Biochemist: What is the target?

Structural biologist: A bacterial cytotoxin, or possibly one domain of it. The site combines a helical face rich in arginine and lysine with neighbouring strands and loops. All structures and outcomes here are computed predictions, untested by experiment.

Biochemist: The target sequence is: MKIIRSPRFDRAYKKLPNEIKELFKNKFRLFISSNMKHPSLRVKRIKGTKDIWEASIGMNYRFTFQKIESNVNLRVIGGHKVVEKP

The starting binder is an antibody Fv: VH: EVQLVESGGGLVKPGGSLRLSCAASGFTFRNFEMHWVRQTPEKRLEWVATITYYGSETYFPDSVKGRFTISRDNAKNSLYLQMNSLRAEDTAVYYCARQPREDWDDEEYLKAVWGQGTTVTVSS VL: DIVMTQTPLSLSVTPGQPASISCKSSQRPDDEEDASVVNWYLQKPGQSPQLLIYYDDDRASGVPDRFSGSGSGTDFTLKISRVEAEDVGVYYCMQEEGDFTTFGGGTKVEIK

H: and L: mark its heavy and light chains, each numbered sequentially, and unprefixed residues belong to the target. What happens with H:E33W and L:G98W?

Structural biologist: H:Glu33 rests against Pro7, and the L:Gly98 backbone hydrogen-bonds to Arg11. The variant scores far below its parent, meaning the best design so far, and has no reliable placement on the target. Two tryptophans may crowd the interface, though neither can be blamed alone.

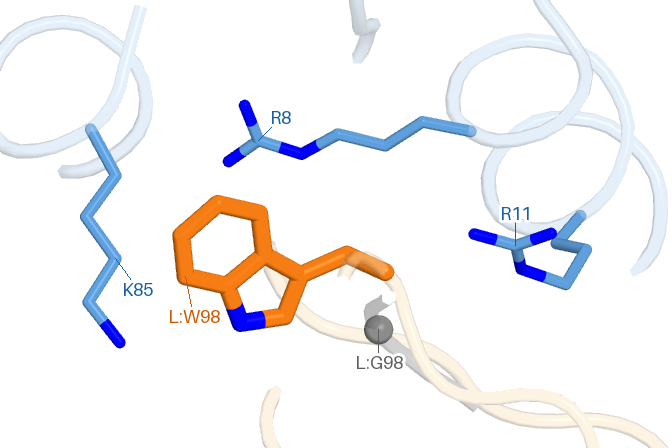
L:G98W is shown near Arg8, Arg11 and Lys85, with the old residue gray, the new one orange and target residues blue. Here and below, any dashes link polar atoms that lie close in one sampled model; only those that persist from model to model count as bonds in the text.

Biochemist: What about H:N31D with L:G98Y?

Structural biologist: H:Asn31 touches Ile4, while L:Gly98 has that backbone bond to Arg11. Predicted binding is greatly reduced. No dependable complex emerges, so charge beside the hydrophobic Ile4 and bulk beside Arg11 are only possible explanations.

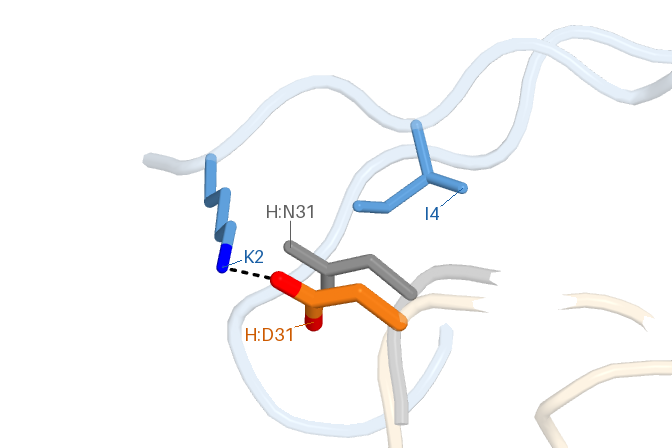
H:N31D is shown with Lys2 and Ile4.

Biochemist: And H:E57D with H:W104S?

Structural biologist: H:Glu57 only grazes Arg75, whereas H:Trp104, in CDR-H3, lies against Arg5, Phe9 and Phe24. This variant is predicted to bind much worse, and its position is uncertain. Serine cannot cover an aromatic patch as an indole ring does, making it the likelier cause.

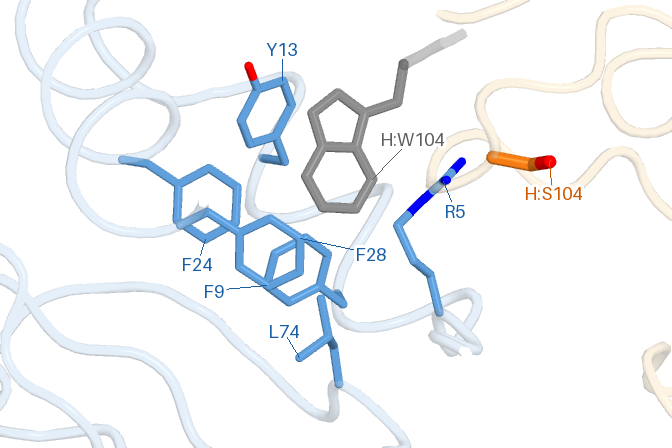
H:W104S is laid onto the parent's pose near Arg5, Phe9, Tyr13 and Phe24.

Biochemist: How do L:D57Y and L:E96D fare?

Structural biologist: Both original residues form salt bridges, L:Asp57 with Lys14 and L:Glu96 with Arg11. The pair scores far below the parent, without a trustworthy pose. Tyrosine removes one charge, and the shorter aspartate may hold the other out of reach.

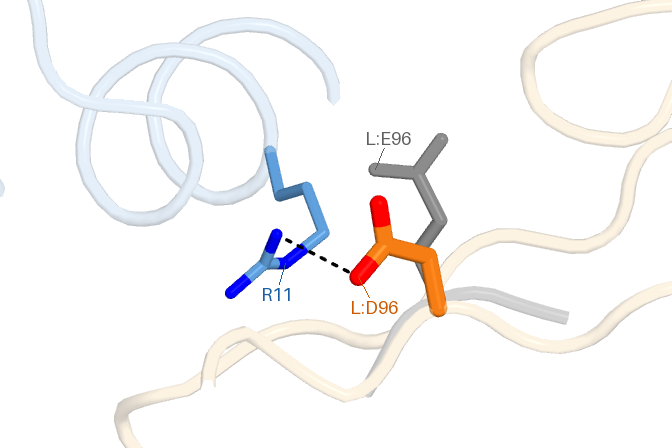
L:E96D is shown with Arg11.

Biochemist: What about H:Y54N, L:E33V and L:D56S?

Structural biologist: H:Tyr54 contacts Ile68. L:Glu33 touches Lys81 and Val82 and bonds to Arg8 through its backbone, and L:Asp56 pairs with Lys15. Predicted binding is sharply reduced, with no clear docking arrangement. Losing aromatic packing and a salt bridge together could account for it.

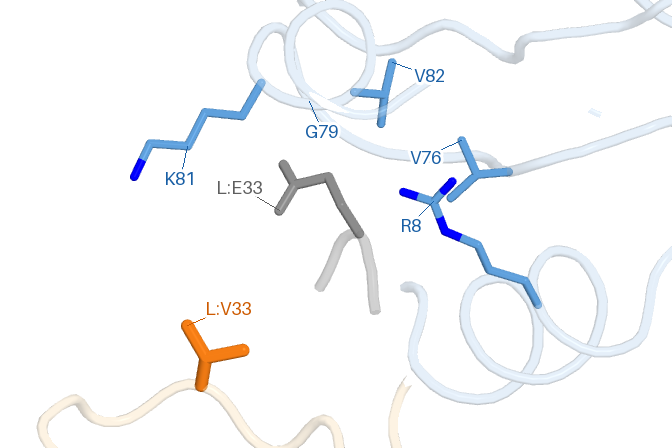
L:E33V is laid onto the parent's pose near Arg8, Lys81 and Val82.

Biochemist: And L:V37E, L:D56I and L:G98W?

Structural biologist: L:Val37 leans on Arg11, L:Asp56 pairs with Lys15, and the L:Gly98 backbone bonds to Arg11. The variant scores far below the parent and cannot be placed reliably. Any attraction from the new glutamate is perhaps outweighed by crowding around Arg11 and removing the acid at Lys15.

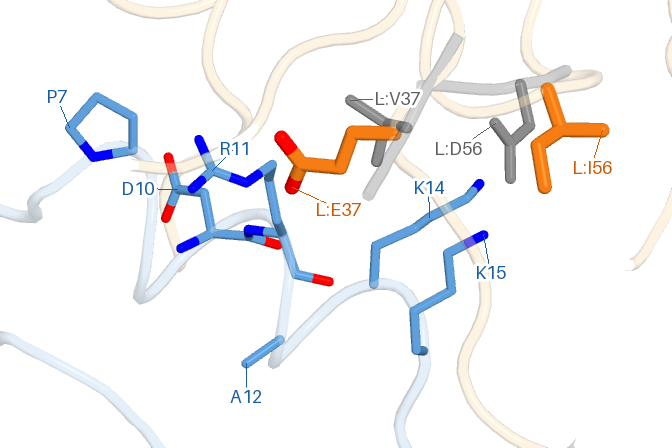
L:V37E and L:D56I are laid onto the parent's pose near Arg11, Lys14 and Lys15.

Biochemist: What do H:E102I and L:E33G do?

Structural biologist: H:Glu102 makes backbone hydrogen bonds to Arg5 and Asp10 and sits against Asp10. L:Glu33 contacts Arg8, Lys81 and Val82. Predicted binding is improved, and both edits enter the new parent.

H:Ile102 keeps the bond to Arg5, while L:Gly33 has no lasting contact. Elsewhere, H:Glu57 gains a salt bridge to Arg75 and L:Ala35 reaches Ala12, though hydrogen bonds from H:Tyr53 to Asn73 and L:Ala35 to Arg11 disappear. Removing an acid beside Asp10 plausibly relieves repulsion, and glycine may let CDR-L1 settle differently.

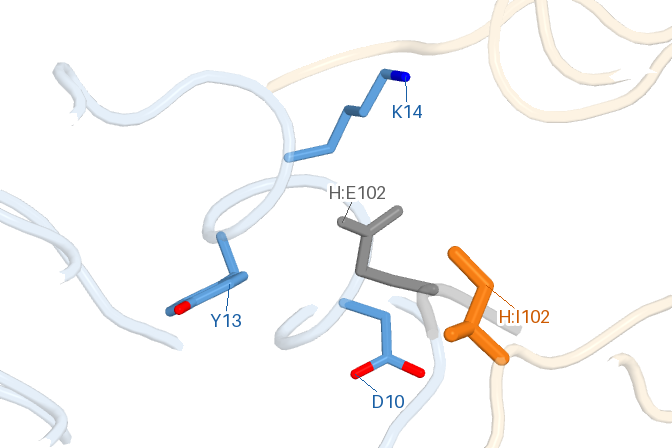
H:E102I is shown with Asp10, Tyr13 and Lys14.

Biochemist: What about L:S36F, L:Y55D and L:D57E?

Structural biologist: The L:Ser36 backbone bonds to Lys15, L:Tyr55 lies across Asp10 and Lys14, and L:Asp57 pairs with Lys14. This combination is predicted to bind far worse, leaving no credible pose. One possible cause is L:Asp55, which gives up ring packing and brings negative charge toward Asp10.

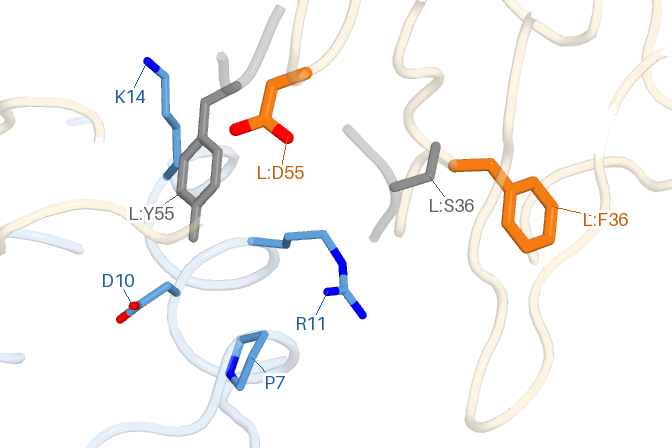
L:Y55D and L:S36F are shown with Pro7, Asp10, Arg11 and Lys14.

Biochemist: And H:W104D with L:G98Y?

Structural biologist: In this parent, H:Trp104 covers Arg5, Phe9, Tyr13 and Phe24, and L:Gly98 still bonds to Arg11. The variant scores below it. H:Asp104 finds no stable partner and H:Asn31 leaves Ile4, while L:Tyr98 settles against Arg8 and Lys85. A ring can therefore fit at L:98, but apparently does not make up for the lost tryptophan packing.

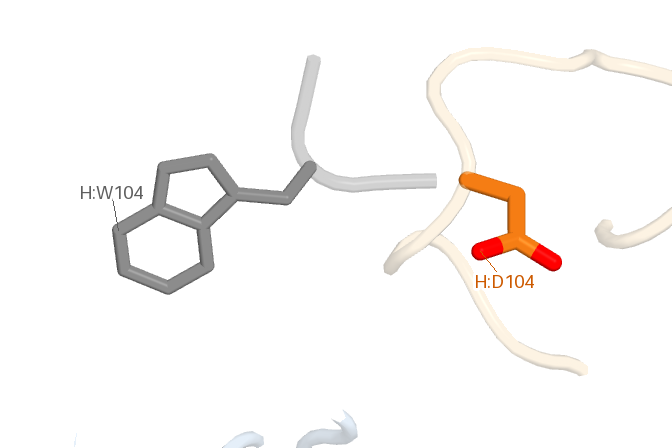
H:W104D is shown with the parent laid onto the variant's pose and no target residue near enough to draw.

Biochemist: How about H:N31I, L:A35P and L:S36G?

Structural biologist: H:Asn31 touches Ile4, L:Ala35 meets Arg11, Ala12 and Lys15, and the L:Ser36 backbone bonds to Lys15. Predicted binding is greatly reduced. Yet all three replacements keep those contacts. L:Asp34 trades a salt bridge with Lys85 for one with Arg11, and H:Tyr53 gains packing against Ile68 and a hydrogen bond to Asn73. The contacts do not explain the drop.

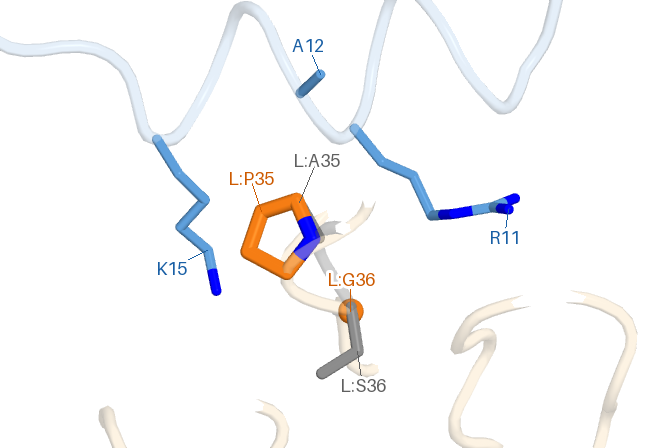
L:A35P and L:S36G are shown with Arg11, Ala12 and Lys15.

Biochemist: What happens with L:E97W and L:D99W?

Structural biologist: These CDR-L3 acids are peripheral, L:Glu97 brushing Arg11 and L:Asp99 brushing Lys85. Predicted binding is essentially unchanged, so the parent stays. L:Trp97 still hardly reaches Arg11, L:Trp99 rests on Arg8, and L:Tyr55 picks up Arg11. There seems to be room for bulk here, with little net benefit.

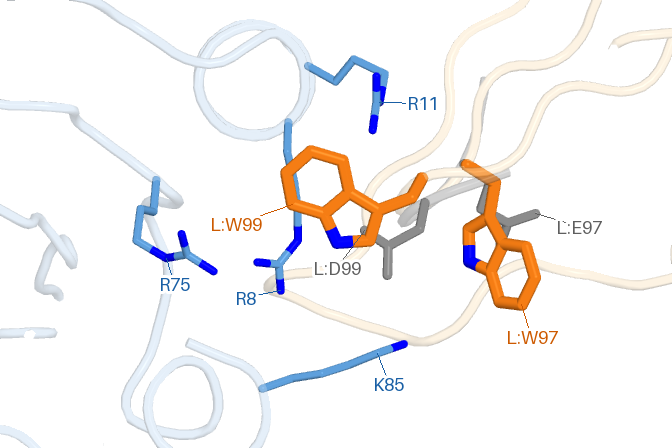
L:D99W and L:E97W are shown with Arg8, Arg11, Arg75 and Lys85.

Biochemist: And L:D34G with L:Y55N?

Structural biologist: L:Asp34 forms salt bridges with Arg8 and Lys85, and L:Tyr55 covers Asp10 and Lys14. The variant scores far below the parent, and its placement is unresolved. Giving up both charge pairing and a broad ring probably leaves the light chain too little grip.

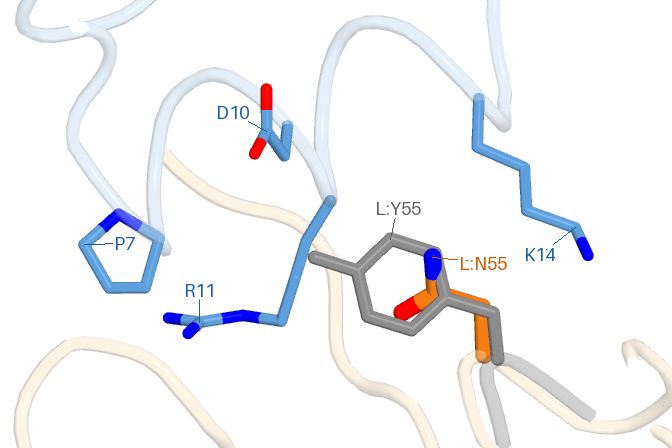
L:Y55N is shown with Pro7, Asp10, Arg11 and Lys14.

Biochemist: What about H:N31M and H:Y53L?

Structural biologist: H:Asn31 and H:Tyr53 both lie against Ile4, and the tyrosine also meets Asn73. The variant is predicted to bind worse. Those contacts survive, H:Arg30 and H:Tyr54 gain polar interactions with Glu69, and H:Trp104 reaches Phe28. The cause is not evident, and added contacts alone do not make a better design.

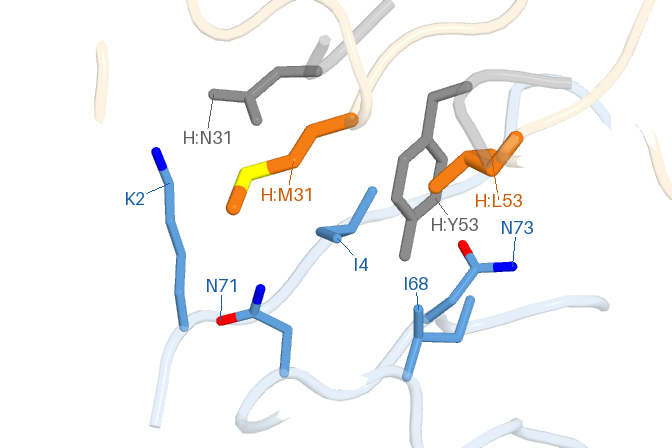
H:Y53L and H:N31M are shown near Ile4, Ile68 and Asn73.

Biochemist: How do H:N31G and H:E33D compare?

Structural biologist: In CDR-H1, H:Asn31 touches Ile4 and H:Glu33 touches Pro7. Shortening both reduces predicted binding. H:Asp33 still reaches Pro7, but H:Gly31 loses Ile4, and L:Ala35 loses Ala12. That thinner packing may be the reason.

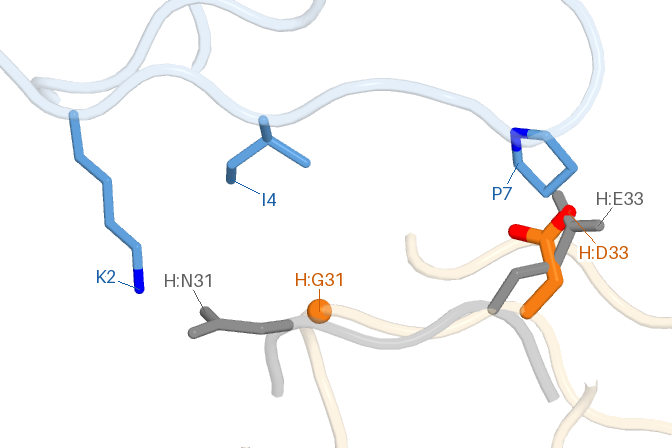
H:N31G and H:E33D are shown with Lys2, Ile4 and Pro7.

Biochemist: And H:Y53D, L:D56T and L:D58F?

Structural biologist: H:Tyr53 contacts Ile4 and Asn73, while L:Asp56 and L:Asp58 pair with Lys15 and Lys14, respectively. The result scores far below the parent, with no convincing complex. The chemistry looks mismatched in both regions, with charge added near an isoleucine and removed near the lysines.

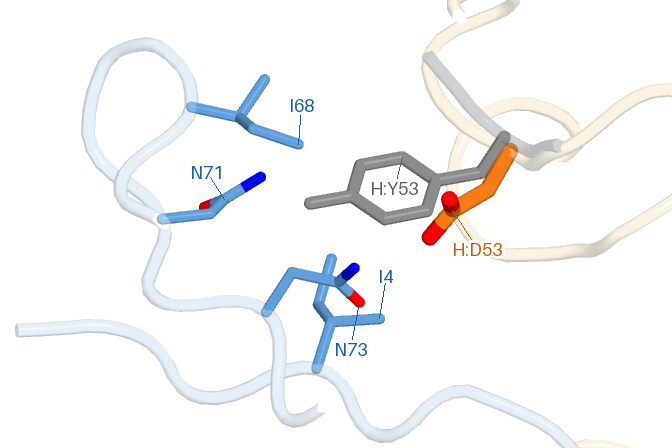
H:Y53D is laid onto the parent's pose near Ile4, Ile68, Asn71 and Asn73.

Biochemist: What about H:I102P, H:L110G and L:A35P?

Structural biologist: The H:Ile102 backbone bonds to Arg5, H:Leu110 has no consistent target contact, and L:Ala35 meets Arg11, Ala12 and Lys15. This variant scores above the parent and replaces it, carrying all three edits forward.

H:Pro102 keeps the Arg5 bond and rests on Asp10. L:Pro35 touches Ala12 and Lys15, and its backbone bonds to Arg11. H:Arg101 gains contacts with Pro7 and the Ser6 backbone, L:Asp34 switches from Lys85 to Arg11, and the H:Glu57 bridge to Arg75 goes. Proline restricts the backbone and may steady these loops. However, L:A35P also appears in the much lower-scoring variant with H:N31I and L:S36G, so its own contribution is uncertain.

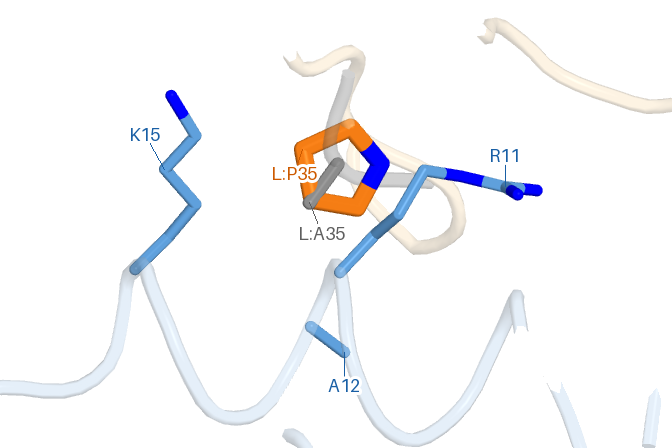
L:A35P is shown with Arg11, Ala12 and Lys15.

Biochemist: What do H:P102H, L:G33D and L:Y55K do?

Structural biologist: H:Pro102 contacts Arg5 and Asp10, and L:Gly33 skims Arg8, Ala12 and Val76. L:Tyr55 spans Asp10, Arg11 and Lys14. Predicted binding is greatly reduced. H:His102 touches Tyr13 instead, L:Asp33 meets Val82, and L:Lys55 retains only Lys14. H:Arg101 also loses Ser6, Pro7 and its Asp10 salt bridge, suggesting that the disturbance spreads beyond the edited residues.

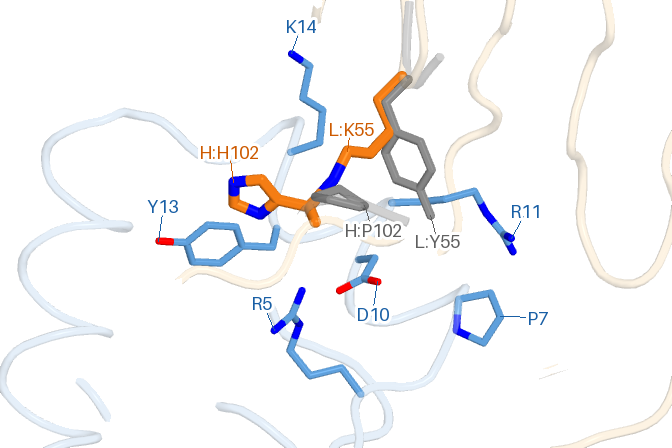
L:Y55K and H:P102H are shown near Arg5, Asp10, Tyr13 and Lys14.

Biochemist: And H:N31D, H:R101F and L:G33M?

Structural biologist: H:Asn31 touches Ile4, and L:Gly33 makes only glancing contacts. H:Arg101, despite lying near the like charge of Arg5, bonds to the Arg5 and Ser6 backbones, rests on Pro7 and pairs with Asp10. The variant is predicted to bind far worse. H:Asp31 keeps Ile4 and pairs with Lys2, and L:Met33 reaches Lys81 and Lys85, but H:Phe101 keeps only Pro7. Losing the arginine's polar network probably outweighs the gains.

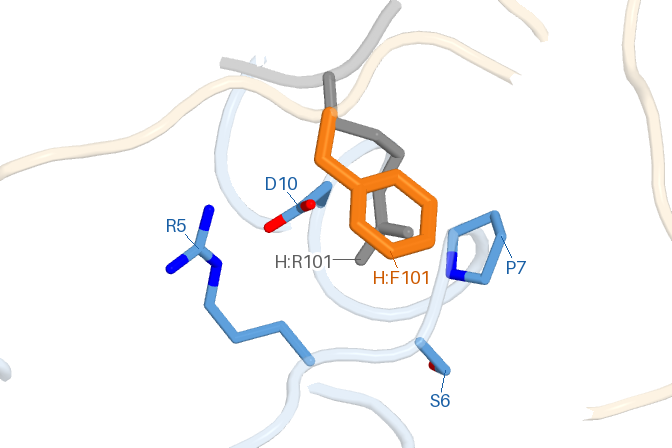
H:R101F is shown with Arg5, Ser6, Pro7 and Asp10.

Biochemist: Which design is best overall?

Structural biologist: The one carrying H:E102P, H:L110G, L:E33G and L:A35P relative to the start. It scores far above the starting design, with moderate confidence in its predicted interface.

Its sequence is: VH: EVQLVESGGGLVKPGGSLRLSCAASGFTFRNFEMHWVRQTPEKRLEWVATITYYGSETYFPDSVKGRFTISRDNAKNSLYLQMNSLRAEDTAVYYCARQPRPDWDDEEYGKAVWGQGTTVTVSS VL: DIVMTQTPLSLSVTPGQPASISCKSSQRPDDEGDPSVVNWYLQKPGQSPQLLIYYDDDRASGVPDRFSGSGSGTDFTLKISRVEAEDVGVYYCMQEEGDFTTFGGGTKVEIK

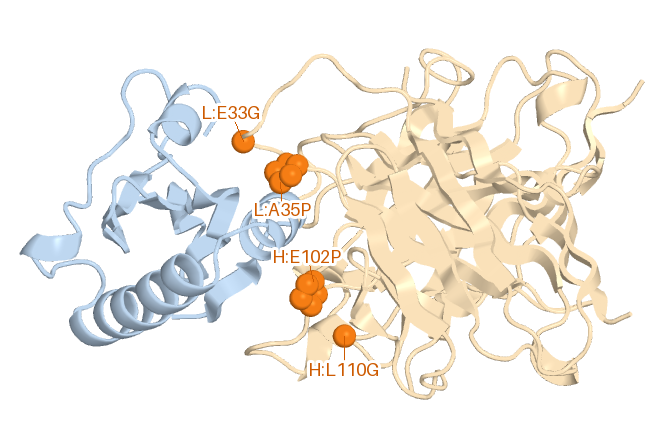
The whole final complex is shown with the target pale blue, the binder pale orange and side chains that differ from the start as orange spheres.

Biochemist: So what does this target want from a binder?

Structural biologist: The predictions favor light-chain acids facing the basic helix: L:Asp34 and L:Glu96 at Arg11, L:Asp57 and L:Asp58 at Lys14, and L:Asp56 at Lys15. Backbone bonds from L:Pro35, L:Ser36 and L:Gly98 support them. Around the acidic Asp10, they instead favor H:Arg101 and a nonpolar residue at H:102, such as proline or isoleucine.

They also favor aromatic rings, with H:Trp104 against Phe9 and Phe24, L:Tyr55 across the helix, and H:Tyr53 joining H:Asn31 at Ile4. They argue against shrinking those rings, stripping the CDR-L2 acids or replacing H:Arg101. Bulk is tolerated at L:97 and L:99, whereas every variant enlarging L:Gly98 scores below its parent. Because the edits always come in groups, each preference for a single position remains an inference.